A methionine sits on a helix of the SMI1-KNR4 cell-wall protein from Flexibacter flexilis, its flexible, hydrophobic side chain surrounded by polar and charged neighbours. This helix and the nearby loops form the site for a nanobody of 112 residues. All structures and binding effects described here come from computation, not experiment.

The target, possibly one domain of the full protein: MSLQGDPLSVNDIEKAEEQLGRQIPDEYKAFLLQFNGGHPEPCNFVRPMHDTAIDSVSLFYGLFLKYSYNLIGIYNEYAMRMPTEFLPIASVGGCQICICTDGENIGKLYFWDSDEENPDEEQPCYDNIYLLSDSFTAFINSLS

The starting nanobody: EVQLVESGGGLVQAGGSLRLSCVASGITSDYPNLAWYRQPPGNERDWVATINRRGTNYADSVKGRFTVSRDNAKNTLYLQMNSLEPEDTATYYCWDIDAGIWGQGTLVTVSS

This is the structural model for those sequences.
Amino acid sequence: MSLQGDPLSVNDIEKAEEQLGRQIPDEYKAFLLQFNGGHPEPCNFVRPMHDTAIDSVSLFYGLFLKYSYNLIGIYNEYAMRMPTEFLPIASVGGCQICICTDGENIGKLYFWDSDEENPDEEQPCYDNIYLLSDSFTAFINSLS
Amino acid sequence: EVQLVESGGGLVQAGGSLRLSCVASGITSDYPNLAWYRQPPGNERDWVATINRRGTNYADSVKGRFTVSRDNAKNTLYLQMNSLEPEDTATYYCWDIDAGIWGQGTLVTVSS
């Protein structure tokens, strides 16, 4: 991990959860406490779409960063572009890796494909969202 | 290439109003995803408001006082700021999340 943010306390996580209006899933919370964002090495993963294409994590977002790519700001910008249970946690070019924060699929990771986004729908739909991993830890361990 | 230029900042008394503008060029989308951020002196750049095709969203600290709007014919994003407080003092930035481009910012100072 490189380009990490400043260390976080548990109180910082609680502030973030209050601002998000939801709990951060435990495995991802632990990652934030340990690294507070950054660039993973290795960074490659298999896209969950129609083909077995390789893609790369550009950057995991962090909290209370002095620079851009703050998790809460990113969430608020994407909130009207994707279903509300999804929290963007990393960029993949213009696409997003998200973690589910509400409902039956809490903690699962999804790939949000910006190229398939349909802004003409009254509400965000699920057509451009693909299951990427059953858990945050499984995803991190799968990077190559 | 996308470029964003903010204007309309200045010195204003508490309780006053200001209207900020962000003129965008190089936008190729009919419905760009634009936002206002602000950076108080010595602090992080905080999200203020977002406007896109589906609507608007505001930080709790400005809700009811600030209004974001857009004039697509002029490629201009606006931030109407009412009932200003000293805590609103910051450099205000326009941001295009899809392009990854910031404006240079416009300073707003609210005196008590």

Numbering runs sequentially along each chain and follows no antibody scheme. At the outset, the nanobody's Arg54 and Asn57 lie against that methionine, the target's Met80. Binder Tyr37 and Trp95 hydrogen-bond to target Glu77, while binder Asp98 forms a salt bridge with target Arg81. Each variant alters the nanobody and is compared with the working design, the best one so far.

## Variant 1

Thr50→Ala + Asn52→Leu has a strongly negative predicted effect. Both CDR2 residues originally graze the target's Glu77 and Met80, and Asn52 also brushes Arg81. The variant has no reliable placement on the target. Removing two polar groups beside charged residues may be costly, but the changes cannot be judged separately.

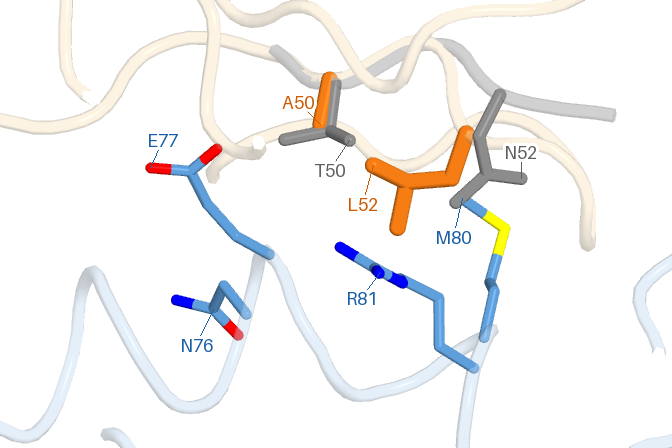
Asn52→Leu + Thr50→Ala is overlaid on the earlier pose near Glu77, Met80 and Arg81, with old side chains gray, new ones orange and target residues blue. Only one of the repeated predictions is pictured each time, with dashes for its possible hydrogen bonds; the text counts only contacts that most of the models share.

## Variant 2

For Arg54→Ile, the predicted effect is sharply negative. This CDR2 arginine hydrogen-bonds to the target backbone at Met80, Asn118 and Glu121, and rests against Met80, Gln123 and Pro124. Isoleucine's side chain cannot make such bonds, and no convincing complex emerges. Their loss probably matters when nothing else compensates.

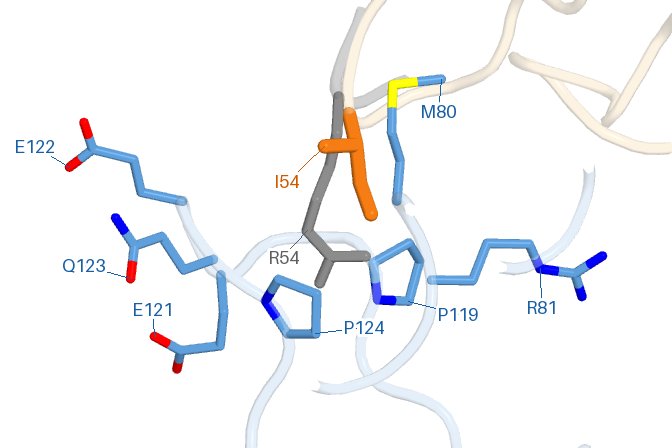
Arg54→Ile is overlaid on the earlier pose beside target Met80, Glu121 and Pro124.

## Variant 3

Asn33→Ser gives a positive predicted effect. In CDR1, asparagine merely leans on the target's Arg81, whereas serine hydrogen-bonds to it. The shorter side chain seems to place its oxygen where arginine can reach it. Framework Trp102 also gains contact with target Ser68. Ser33 enters the working design.

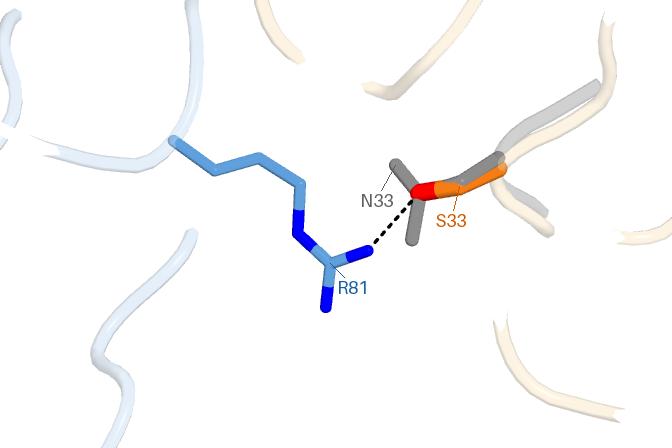
Asn33→Ser is shown with target Arg81.

## Variant 4

With Ala99→Asn, the predicted effect is negative. Neither side chain at this CDR3 position touches the target consistently, so the contacts offer no explanation. Ala99 stays.

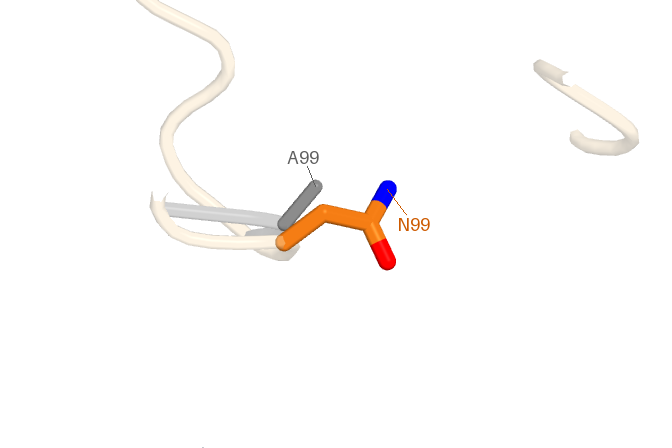
Ala99→Asn is shown with no target residue near enough to draw.

## Variant 5

Asn52→Asp + Arg54→Val + Asn57→Arg is strongly negative in its predicted effect. All three original CDR2 residues touch the target's Met80, Asn52 only lightly, and the replacements yield no dependable pose. Valine gives up Arg54's backbone hydrogen bonds, but three simultaneous changes leave the cause open.

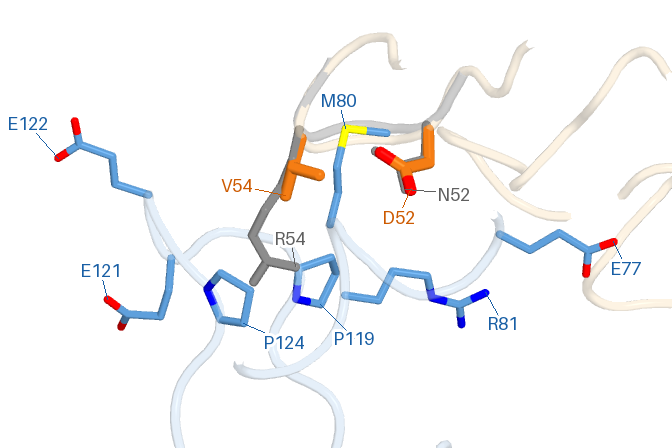
Arg54→Val + Asn52→Asp is overlaid on the earlier pose near target Met80, Arg81 and Pro124.

## Variant 6

The predicted effect of Arg54→Val + Asn57→Arg + Gly100→Lys is positive. Val54 keeps only a hydrophobic contact with the target's Met80. Arg57 still touches Met80, as asparagine did, but also reaches target Ala79 and hydrogen-bonds to Asn76. In CDR3, Lys100 just brushes target Tyr78, where glycine had no regular contact.

The wider interface shifts too. Binder Thr50 gains a hydrogen bond to the backbone of target Asn76, and binder Tyr37 and Trp102 settle against target Tyr67. Three contacts disappear: Tyr37's packing on target Glu77, binder Glu44's on target Phe64, and binder Arg53's salt bridge with target Asp120.

New bonds to the helix may offset those Arg54 supplied, a compensation the lone isoleucine lacked. No single change can claim the credit, and all three are carried forward.

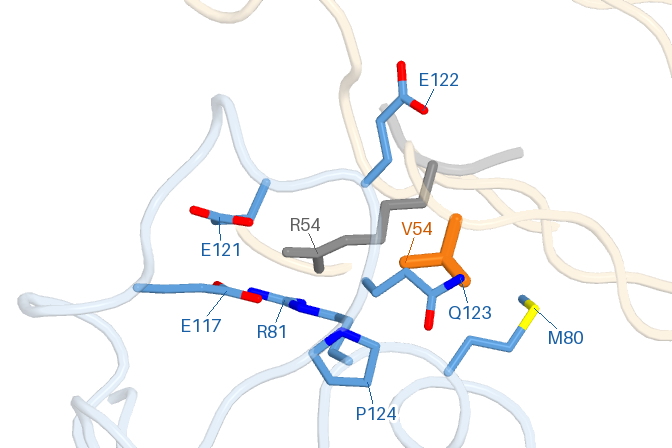
Arg54→Val is shown among target residues including Met80, Glu122 and Pro124.

## Variant 7

Ser29→Leu + Asn52→Asp produces a large negative predicted effect. Ser29, in CDR1, has no lasting target contact, while Asn52 now rests on the target's Met80. The variant cannot be placed with confidence, and the contacts do not reveal which change is responsible.

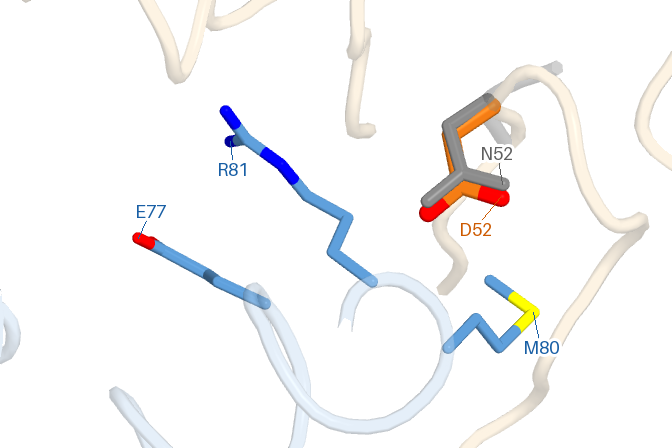
Asn52→Asp is overlaid on the earlier pose beside target Glu77, Met80 and Arg81.

## Variant 8

For Asp30→Lys + Asn52→Asp, the predicted effect is positive. Neither residue at CDR1 position 30 makes a steady contact. Asp52 keeps asparagine's contact with the target's Met80 and adds one with Arg81, though without a salt bridge. Binder Val54 also reaches target Glu122.

Asp52 appeared in variants 5 and 7, so its value evidently depends on its company. One possibility is charge: the site is rich in glutamate, and Asp30→Lys more than offsets the added acid. Both changes join the working design.

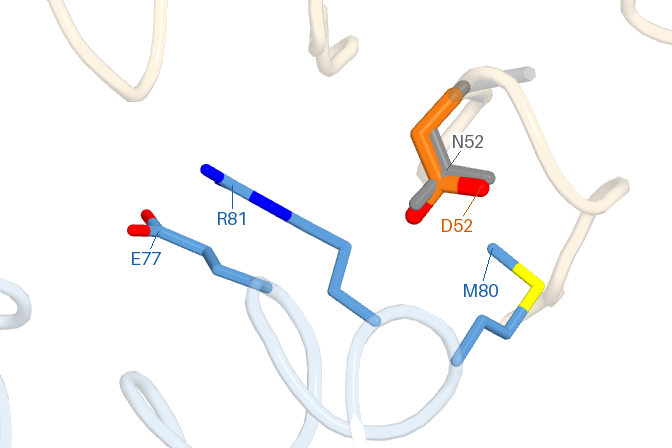
Asn52→Asp is shown with target Glu77, Met80 and Arg81.

## Variant 9

Asp52→Asn + Arg53→Asn + Trp95→Phe has a heavily negative predicted effect. Asp52 lies against the target's Met80 and Arg81. Its CDR2 neighbour Arg53 forms a salt bridge with target Glu117, touches Pro119 and hydrogen-bonds to the Glu121 backbone. In CDR3, Trp95 meets target Tyr67 and hydrogen-bonds to Glu77. Asparagine lacks arginine's charge, and phenylalanine lacks tryptophan's ring NH; either loss could help explain why no credible pose remains.

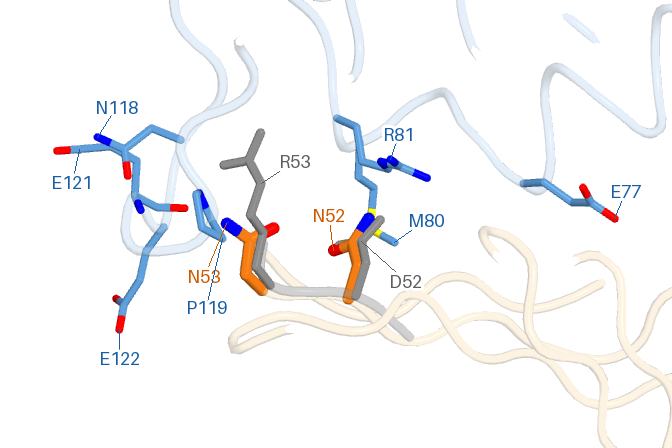
Arg53→Asn + Asp52→Asn is overlaid on the earlier pose near target Arg81, Pro119 and Glu121.

## Variant 10

With Arg53→Gln + Arg57→Ala, the predicted effect is strongly negative. Glutamine cannot reproduce the salt bridge to the target's Glu117, and alanine's side chain cannot hydrogen-bond to Asn76. The complex becomes uncertain, plausibly because CDR2 loses a hold on both loop and helix.

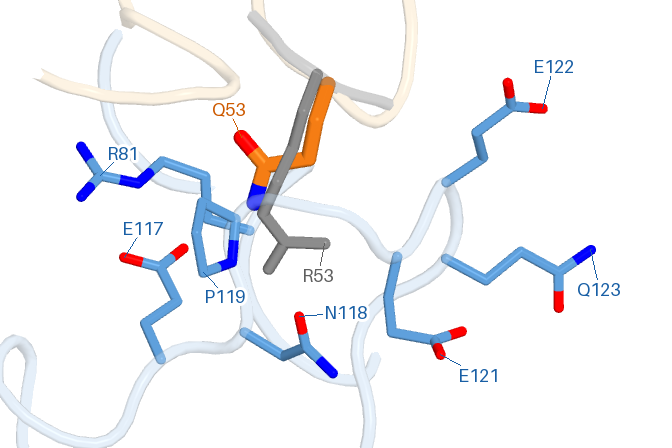
Arg53→Gln is overlaid on the earlier pose beside target Glu117, Pro119 and Glu121.

## Variant 11

Ser33→Gly alone has a large negative predicted effect. Serine touches and hydrogen-bonds to the target's Arg81; glycine keeps no stable contact. Together with variant 3, this suggests that the small hydroxyl side chain itself matters, beyond simply making room. Glycine may also loosen CDR1.

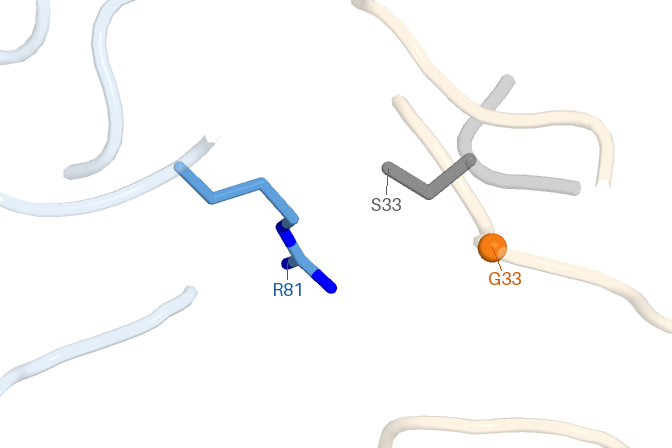
Ser33→Gly is shown beside target Arg81.

## Variant 12

The predicted effect of Arg53→Asn + Gly55→Pro + Arg57→Tyr is steeply negative. The arginines that bond to the target's Glu117 and Asn76 both go, and Gly55, which skims Met80, becomes rigid proline. No trustworthy pose results. Lost charge and a distorted CDR2 turn are both plausible causes.

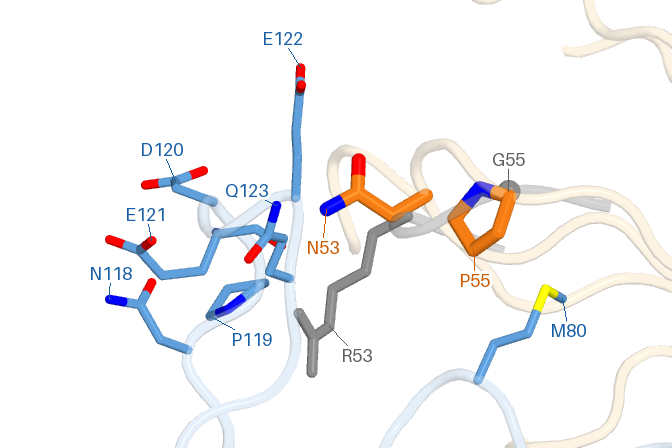
Arg53→Asn + Gly55→Pro is overlaid on the earlier pose near target Met80, Pro119 and Glu121.

## Variant 13

Thr50→Ile + Gly55→Arg + Arg57→Tyr gives a strongly negative predicted effect. Thr50 hydrogen-bonds to the backbone of the target's Asn76 and lies against Glu77 and Met80, with Gly55 and Arg57 also near Met80. The variant's position is unresolved. Isoleucine lacks threonine's hydroxyl, and an arginine at 55 may be unable to replace the bond to Asn76 made from 57.

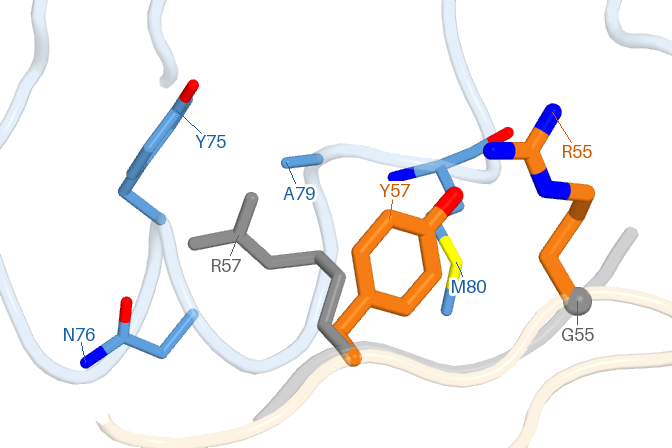
Arg57→Tyr + Gly55→Arg is overlaid on the earlier pose beside target Asn76, Ala79 and Met80.

## Variant 14

For Asp52→Asn + Lys100→Gly, the predicted effect is deeply negative. These reversions remove the aspartate touching the target's Met80 and Arg81 and the lysine grazing Glu77 and Tyr78, leaving no secure pose. Asn52 was acceptable in variant 6, whereas variant 5 also fared badly with Gly100 alongside Val54 and Arg57. Suspicion therefore leans toward the loss of lysine.

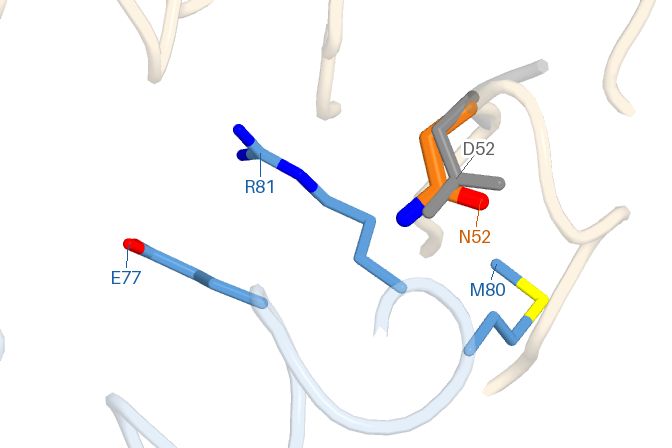
Asp52→Asn is overlaid on the earlier pose near target Glu77, Met80 and Arg81.

## Variant 15

Ser33→Lys + Thr56→Pro carries a large negative predicted effect. Ser33's hydrogen bond to the target's Arg81 and Thr56's faint contact with Met80 give way to an ill-defined complex. Lysine could crowd and repel the arginine, while proline could strain CDR2.

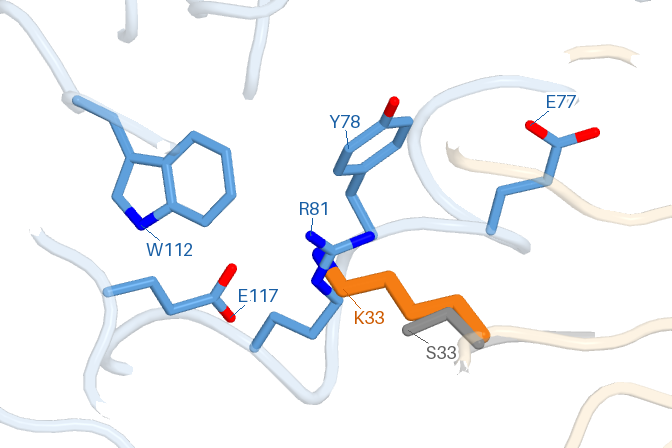
Ser33→Lys is overlaid on the earlier pose beside target Glu77, Tyr78 and Arg81.

## Variant 16

With Lys100→Pro, the predicted effect is strongly negative. Lysine only skirts the target's Glu77 and Tyr78, yet this single change leaves no reliable pose. Such light contacts hardly explain the result. Positive charge near Glu77 may matter, or CDR3 may tolerate neither proline's rigidity nor glycine's flexibility here.

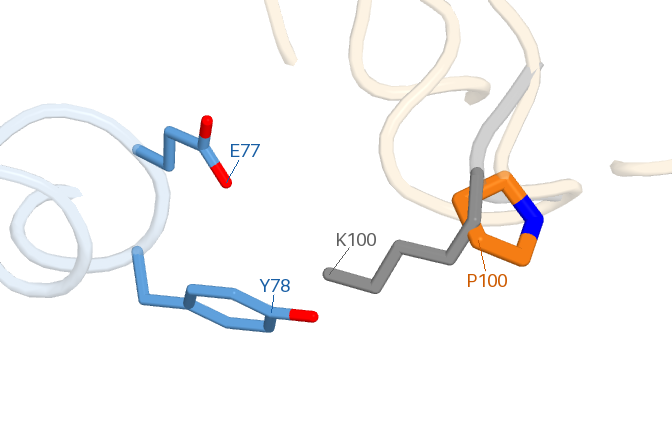
Lys100→Pro is overlaid on the earlier pose near target Glu77 and Tyr78.

## Variant 17

Lys30→Arg + Tyr31→Glu + Asp52→Met has a sharply negative predicted effect. In CDR1, Lys30 has no steady contact and Tyr31 grazes the target's Pro119, while Asp52 meets Met80 and Arg81. The variant finds no convincing placement. Glutamate adds negative charge near an acidic loop and methionine removes it beside Arg81, so either could contribute.

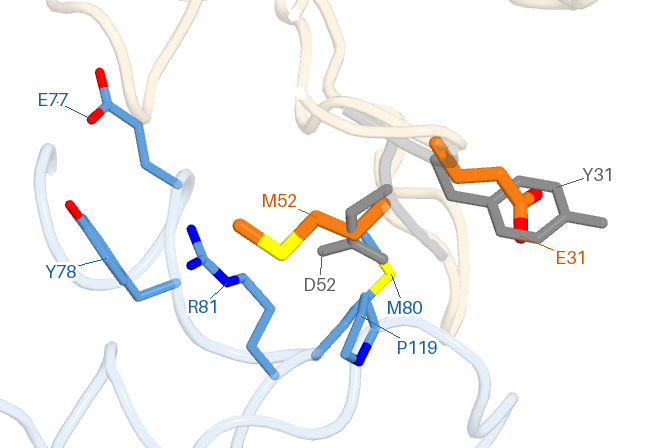
Asp52→Met + Tyr31→Glu is overlaid on the earlier pose near target Met80, Arg81 and Pro119.

## The resulting design

Variant 8 is the best overall, with a confidently modelled interface and a large positive predicted effect relative to the start. It carries Asp30→Lys + Asn33→Ser + Asn52→Asp + Arg54→Val + Asn57→Arg + Gly100→Lys.

Its sequence: EVQLVESGGGLVQAGGSLRLSCVASGITSKYPSLAWYRQPPGNERDWVATIDRVGTRYADSVKGRFTVSRDNAKNTLYLQMNSLEPEDTATYYCWDIDAKIWGQGTLVTVSS

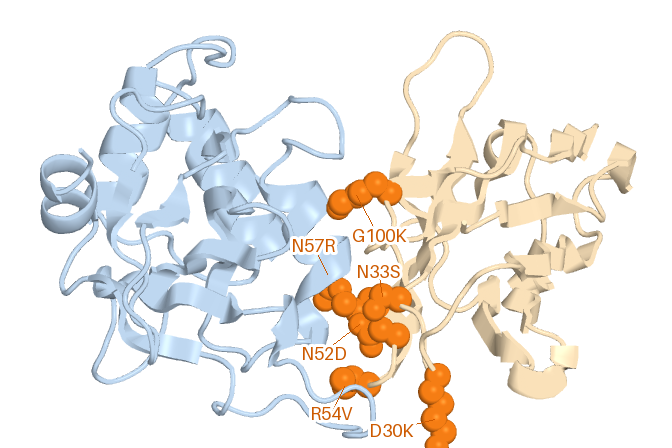
The whole final complex is shown with the target pale blue, the binder pale orange and side chains that differ from the start as orange spheres.

## What the target asks of a binder

The predictions favor surrounding the target's Met80 with binder Thr50, Asp52, Val54 and Arg57, while giving its polar neighbours suitable partners. Target Arg81 takes a small hydroxyl from Ser33 and a salt bridge from Asp98. Target Glu77 takes hydrogen bonds from aromatic Tyr37 and Trp95, which join Trp102 around target Tyr67. Long, positive side chains at binder positions 53 and 57 reach target Glu117 and Asn76, and Thr50's hydrogen bond secures the Asn76 backbone. Lysine is favored at binder position 100 despite its slight contact.

The predictions argue against glycine at 33, proline at 100, and isoleucine at 54 without other changes. Replacing Thr50, Arg53 or Arg57 and putting proline into CDR2 also fare badly, although only combinations test these. Val54, Arg57 and Asp52 are favored only in particular company, so they are best kept together with the lysines that accompanied them.